# Mutating a minibinder against a pseudomallei group conserved domain protein

The target is a conserved domain protein from the pseudomallei group.

Target sequence: MALSKGAGQSTCIGELTERYRQQTEAAERRDAQRLAPYQRAFERAAERLAAGEPLDEVCWNFLALDHAARCFLLDERGRQAGRNVVLRADRASHETRFLPLADAQGANWLRRPYFRAAIAEPGRVQATRPYLSINEALPCVTLSIAVRVNDALCVLCGDIDWIDADAAAGA

Starting binder sequence: MLEILKTEFYSDDEFGKYVALKLDYYYKKIKKIKDPKLAITITERAINKIREAVLESAKKDFSEKEAKKLVDKALKEVEKEI

Every structure and binding effect described here is computed, and none has been measured.

## Round 1: Y10D and K59M

What happens with aspartate in the binder's early loop and methionine in helix 3?

Prediction: The binder is far less likely to bind, by the model, which cannot place it reliably. Originally, Y10 rests against target R129, while K59 touches A107 and hydrogen-bonds to the D103 backbone. Losing either the ring or the lysine's amino group could be responsible.

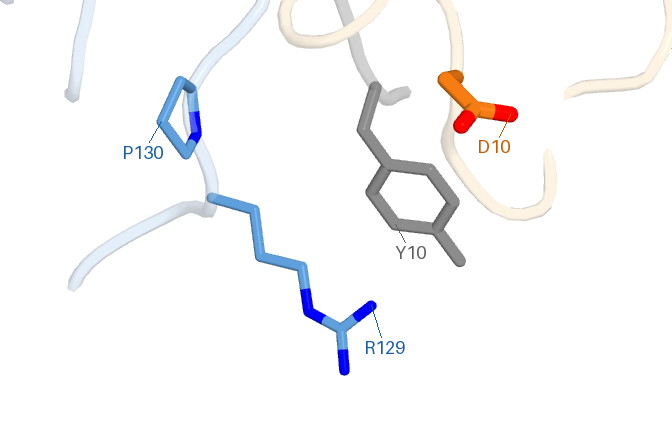
Y10D overlaid on the earlier pose near R129 and P130, with the old side chain gray, the new one orange and target residues blue. Dashes in these pictures mark polar contacts in a single prediction; the discussion ignores those that don't recur across predictions.

## Round 2: D61L and E64N

How does the binder fare with two acids near the start of helix 4 neutralized?

Prediction: The modelled interface deteriorates. D61 has a salt bridge to target R79 and a hydrogen bond to N108, whereas leucine only leans on N108. N64 trades a salt bridge with target R111 for a hydrogen bond. These arginines appear to favor acidic partners.

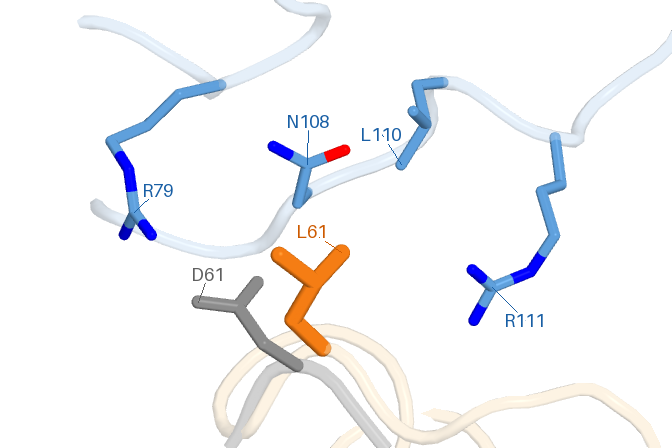
D61L beside target R79, N108 and R111.

## Round 3: F9L and R51T

What do smaller side chains do in the early loop and helix 3?

Prediction: Binding is expected to be much weaker, and no dependable pose emerges. Binder R51 lies along target F98, L101 and I134 and hydrogen-bonds to the backbones of L99, I134 and N135. Threonine is probably too short to replace that network, though F9L also alters a contact with target L132.

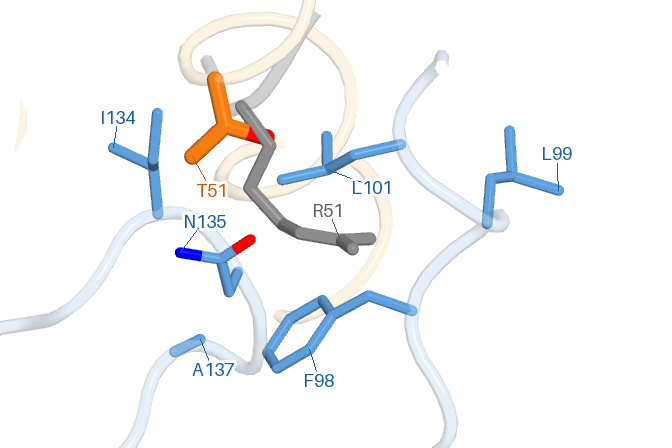
R51T among target F98, L99, L101, I134 and N135.

## Round 4: R51Y and E64Q

And with tyrosine at 51, paired with glutamine at 64?

Prediction: The pair is predicted to destabilize the complex severely, leaving its geometry uncertain. Tyrosine has bulk but lacks arginine's array of hydrogen-bond donors, a shortcoming it shares with threonine. Q64 also gives up the charge that pairs with target R111.

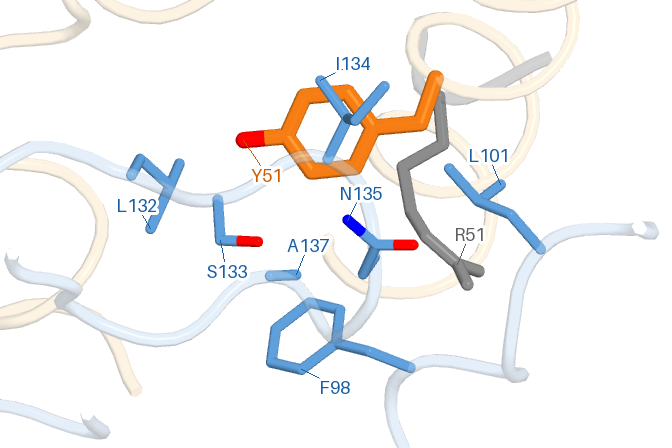
R51Y near target F98, L101, I134 and N135.

## Round 5: A58G and K59E

How does the end of helix 3 respond to glycine and a charge reversal?

Prediction: Binding becomes far less likely, and the model settles on no convincing arrangement. Binder A58 nestles against target A107 and W109, with a backbone hydrogen bond to N108. Glycine removes its methyl group and may loosen the helix, while glutamate cannot donate K59's hydrogen bond to target D103.

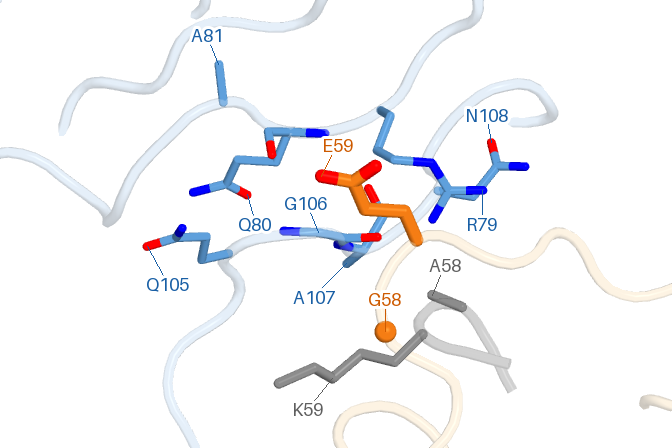
K59E and A58G overlaid on the earlier pose, near target Q105, A107 and N108.

## Round 6: E44R and L55H

What comes of putting arginine and histidine into helix 3?

Prediction: Predicted binding is weaker. R44 replaces a salt bridge to target R97 with neighboring positive charges. H55 reaches target L101 and hydrogen-bonds to the A102 and D103 backbones, but loses leucine's contact with W109. Repulsion, or a polar ring in a greasy patch, may outweigh the new bonds.

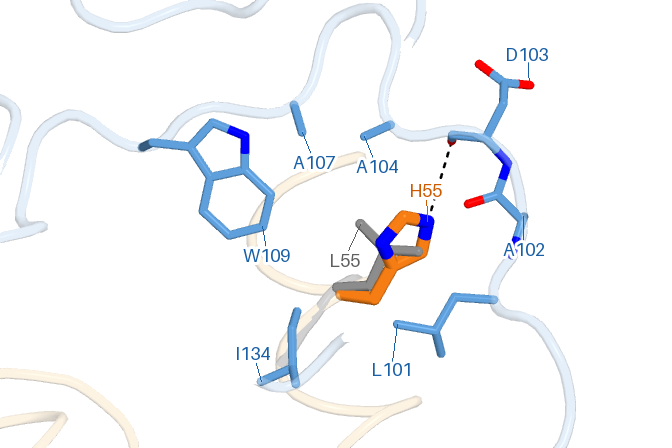
L55H among target L101, A102, D103, A104 and W109.

## Round 7: E44Q and L55I

What about glutamine and isoleucine at the same positions?

Prediction: The modelled interface deteriorates sharply, with no trustworthy placement. Q44 cannot form the salt bridge to target R97. Isoleucine branches closer to the backbone than leucine and may fit poorly against target A102, A104 and W109.

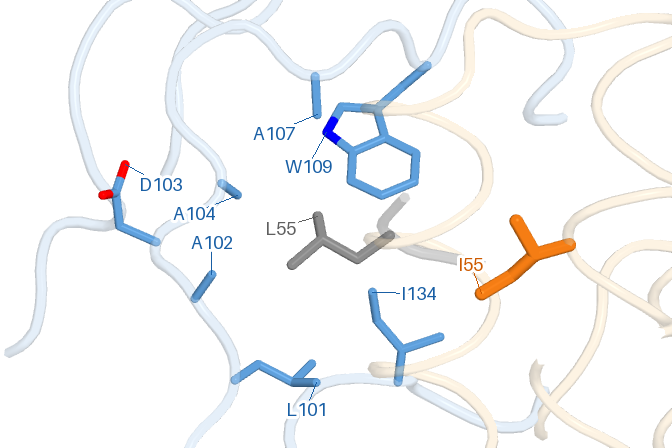
L55I overlaid on the earlier pose, near target A102, A104 and W109.

## Round 8: L55F and F62Y

What is the effect of phenylalanine in helix 3 and tyrosine in the following loop?

Prediction: Predicted binding is stronger, and this design becomes the current lead. F55 keeps leucine's partners and adds target L101, plausibly filling the hydrophobic patch more fully. Y62 retains its backbone hydrogen bond to target R111. Elsewhere, binder D13 and E14 gain salt bridges to R112 and R111, so the ring at 55 cannot take sole credit.

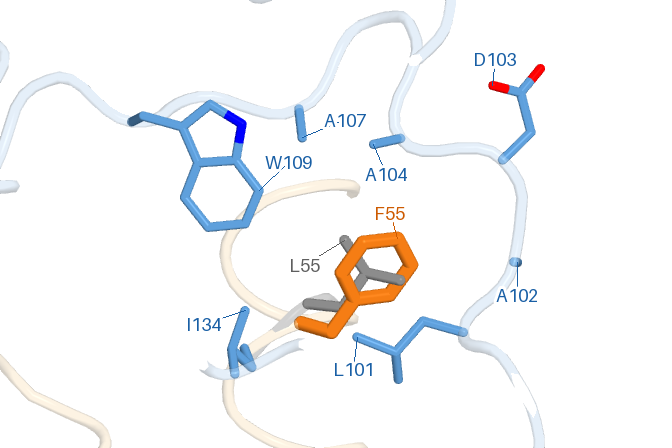
L55F with target L101, A102, A104 and W109.

## Round 9: D12E and E64D

Does it matter if one acid is lengthened and another shortened?

Prediction: Against the current lead, the swaps are predicted to destabilize the complex greatly. Binder D12 pairs with target R129, but E12 finds no lasting partner. D64 gains a salt bridge to R111, which E64 only grazes in the lead. However, the pose shifts and binder E14 loses its own bridge to R111. Reach seems to matter alongside charge.

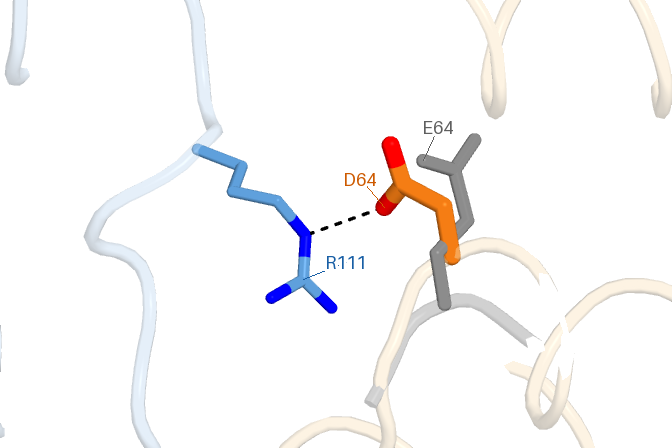
E64D beside target R111.

## Round 10: F15I and F55L

How do aliphatic side chains compare with rings in helices 2 and 3?

Prediction: By the model, this variant is much less likely to bind. Binder F15 covers target L132, S133, I134 and A137, while isoleucine holds none of them steadily. L55 keeps the partners of F55, making position 15 the likelier cause. The early loop also loses contacts with target P130 and R112.

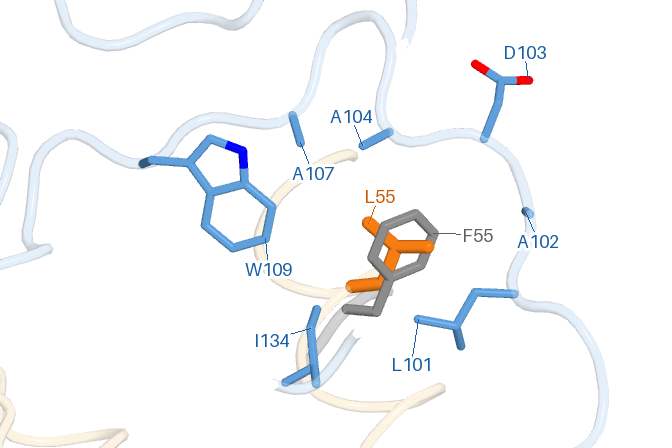
F55L near target L101, A102, A104 and W109.

## Round 11: E8I and Y62S

What follows from isoleucine in one binder loop and serine in another?

Prediction: The modelled interface deteriorates. I8 touches target L132 where glutamate had no steady partner, and S62 preserves the backbone bond to R111. But the binder moves, and its Y10 leaves target R129 and P130, which may cost more than the new contact provides.

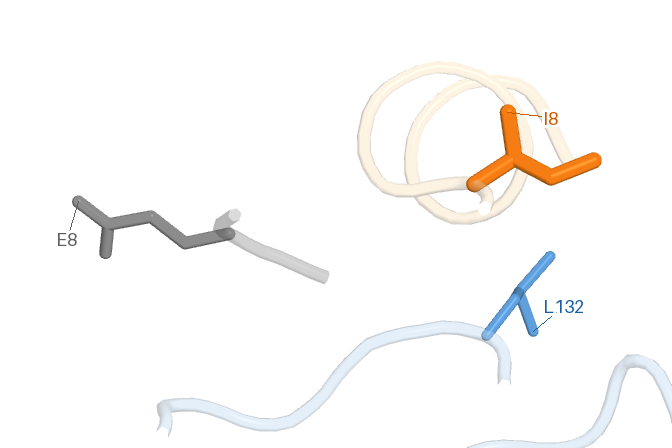
E8I beside target L132, with the old binder overlaid on the new pose.

## Round 12: Y10F and K59R

What happens when both replacements are close chemical relatives?

Prediction: Predicted binding is far weaker, with no well-defined pose. In the current lead, Y10 contacts target R129 and P130, and K59 hydrogen-bonds to the D103 and Q105 backbones. Arginine's broader tip may not suit that loop, though the missing hydroxyl at 10 could also contribute.

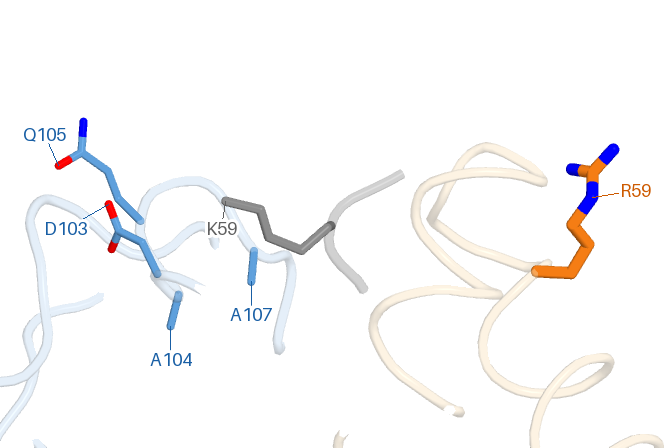
K59R overlaid on the earlier pose, near target D103, Q105 and A107.

## Round 13: Y10F and A67E

What if Y10F comes with glutamate in helix 4 instead?

Prediction: The modelled interface improves, and both mutations enter the current lead. In a shifted pose, F10 lies against target S133, I134 and A137, its backbone bonding to R112 and L132. E67 forms a salt bridge to target R111 where alanine had no steady contact. Binder E8 now pairs with R129, while D13 and E14 lose their bridges. This casts suspicion on K59R in round 12, although E67 might be compensating for F10.

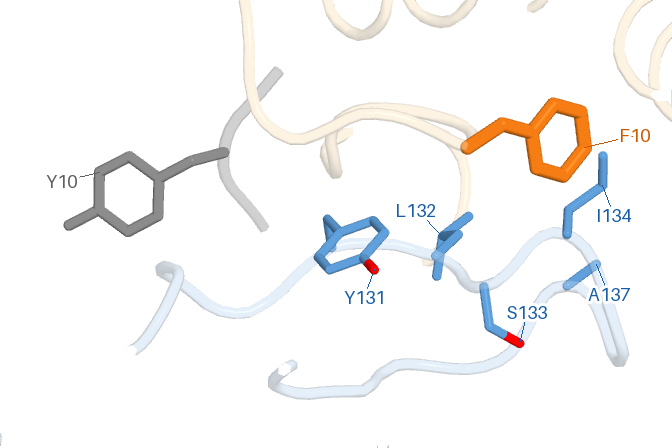
Y10F near target L132, S133, I134 and A137, with the old binder overlaid on the new pose.

## Round 14: E8D and E67P

How do a shorter acid in the early loop and proline in helix 4 play out?

Prediction: They are predicted to destabilize the complex substantially. D8 keeps its backbone bond to target L132 but loses the salt bridge to R129. P67 gives up the bridge to R111, and proline, lacking a backbone NH, may also disturb the helix.

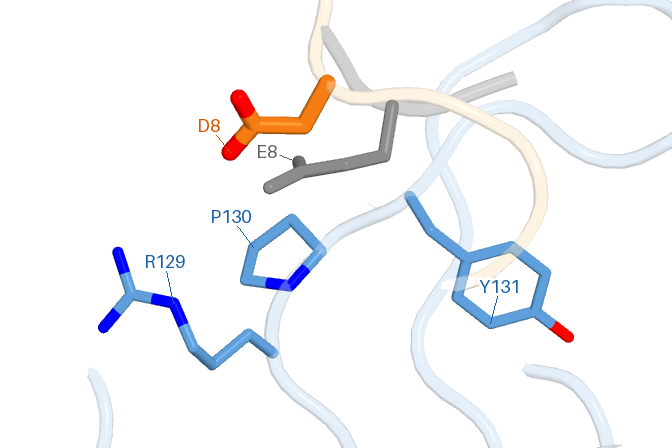
E8D near target R129, P130 and Y131.

## Round 15: T7S and E8R

What does the early loop make of serine and a charge reversal?

Prediction: The design is more likely to bind, by the model, and takes over as the current lead. S7 still touches target L132 but leaves Y131. R8 keeps the backbone bond to L132 and adds a hydrogen bond to the P130 backbone, which may offset its like charge near target R129. Evidently the salt bridge at 8 is dispensable here, pointing toward proline as round 14's problem.

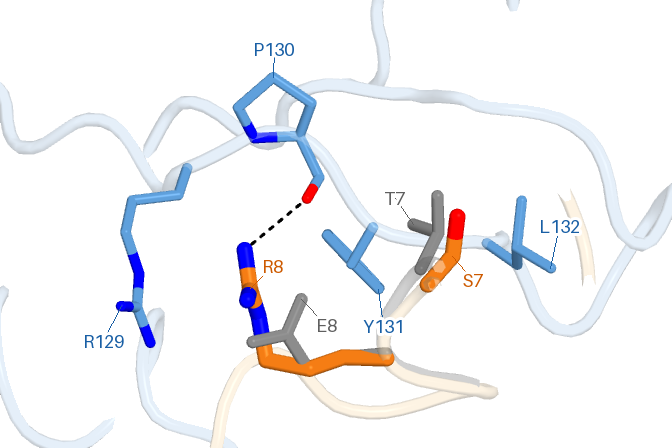
E8R and T7S alongside target R129, P130, Y131 and L132.

## Round 16: F55L and A58S

How does helix 3 do with leucine restored and serine a turn away?

Prediction: Binding is expected to be weaker. L55 touches target W109 instead of I134, and S58 adds a contact with A107. Binder R51 loses target F98, and K59 loses its bond to Q105. A smaller side chain at 55 or a hydroxyl beside W109 may unsettle the fit.

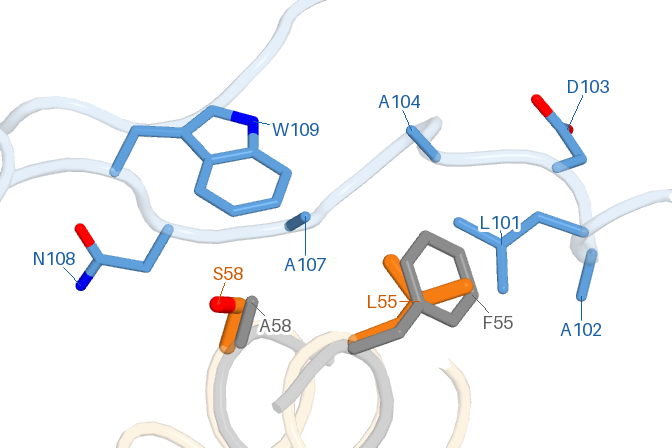
F55L and A58S among target L101, A102, A104, A107 and W109.

## Round 17: R8I and I47F

What do hydrophobic replacements in the early loop and helix 3 bring?

Prediction: The modelled interface deteriorates badly. I8 only brushes target residues 129 to 132, losing arginine's hydrogen bonds. F47 extends beyond target F98 to L132 and A137, while binder S7 and F10 lose those respective contacts. The larger ring may be crowding the loop.

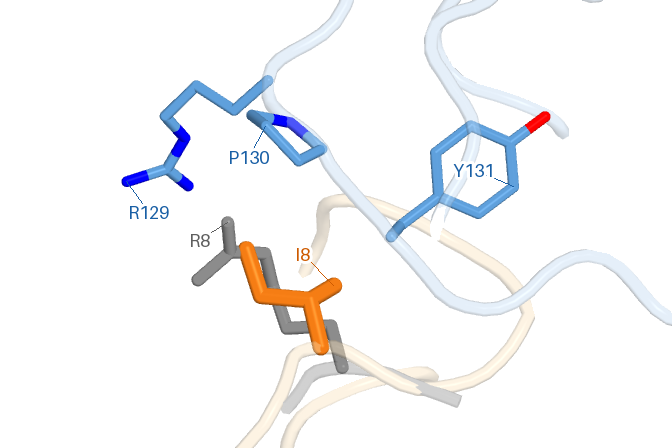
R8I near target R129, P130 and Y131.

## Round 18: R8F and E64P

What is the result of a ring at 8 and proline early in helix 4?

Prediction: Predicted binding is much weaker. F8 hardly reaches target L132 and loses the hydrogen bonds, while binder D12 loses close contact with T128 and R129. P64 still touches target R111. As in round 17, a hydrophobic residue at 8 accompanies a loosened loop, though proline may share the blame.

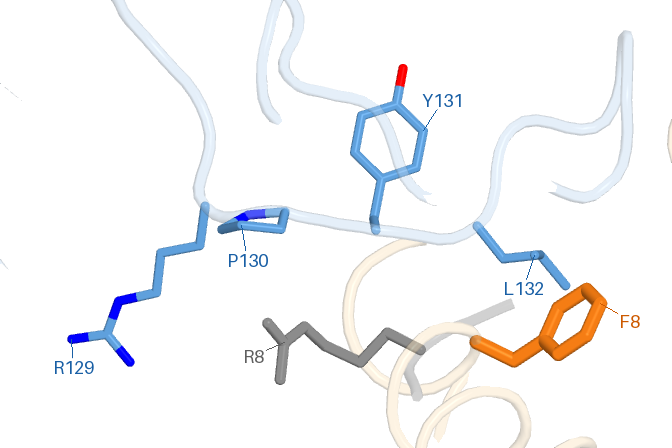
R8F alongside target R129, P130, Y131 and L132.

## The resulting binder

The best design comes from round 15 and carries T7S, E8R, Y10F, L55F, F62Y and A67E. Its predicted binding is far stronger than the starting binder's, and its interface is modelled with confidence.

Final binder sequence: MLEILKSRFFSDDEFGKYVALKLDYYYKKIKKIKDPKLAITITERAINKIREAVFESAKKDYSEKEEKKLVDKALKEVEKEI

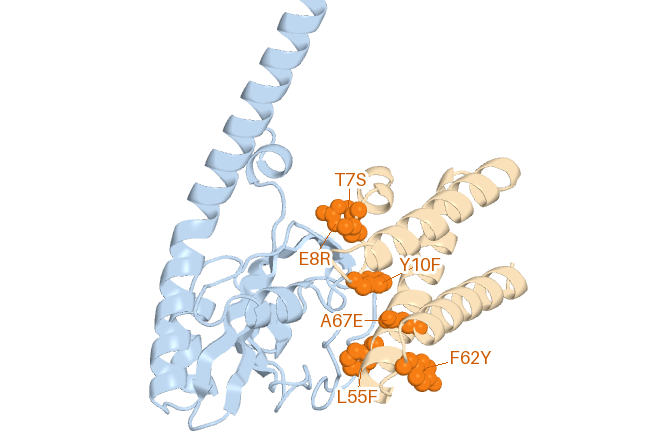
The final complex, with the target pale blue, the binder pale orange and the mutated side chains as orange spheres.

## What this target wants

Because mutations came in pairs, individual preferences remain inferences. On binder helix 3, the predictions favor arginine at 51, bonding to the target's L99, I134 and N135 backbones, and phenylalanine at 55, against L101, A102, A104 and I134. They also favor small A58 beside target W109 and K59 reaching the D103 and Q105 backbones.

In the early loop, the favored arrangement has binder R8 and F10 making backbone bonds to target L132, with arginine also reaching P130 and the ring covering I134 and A137. Acids suit the target's arginines: binder D12 meets R129, E44 meets R97, D61 meets R79 and E67 meets R111.

The predictions argue against replacing R51 or K59, removing or resizing those acids, shrinking F15 and putting proline in helix 4. They also disfavor hydrophobic residues at 8 and extra bulk at 47, where a new contact can come at the expense of the loop's grip.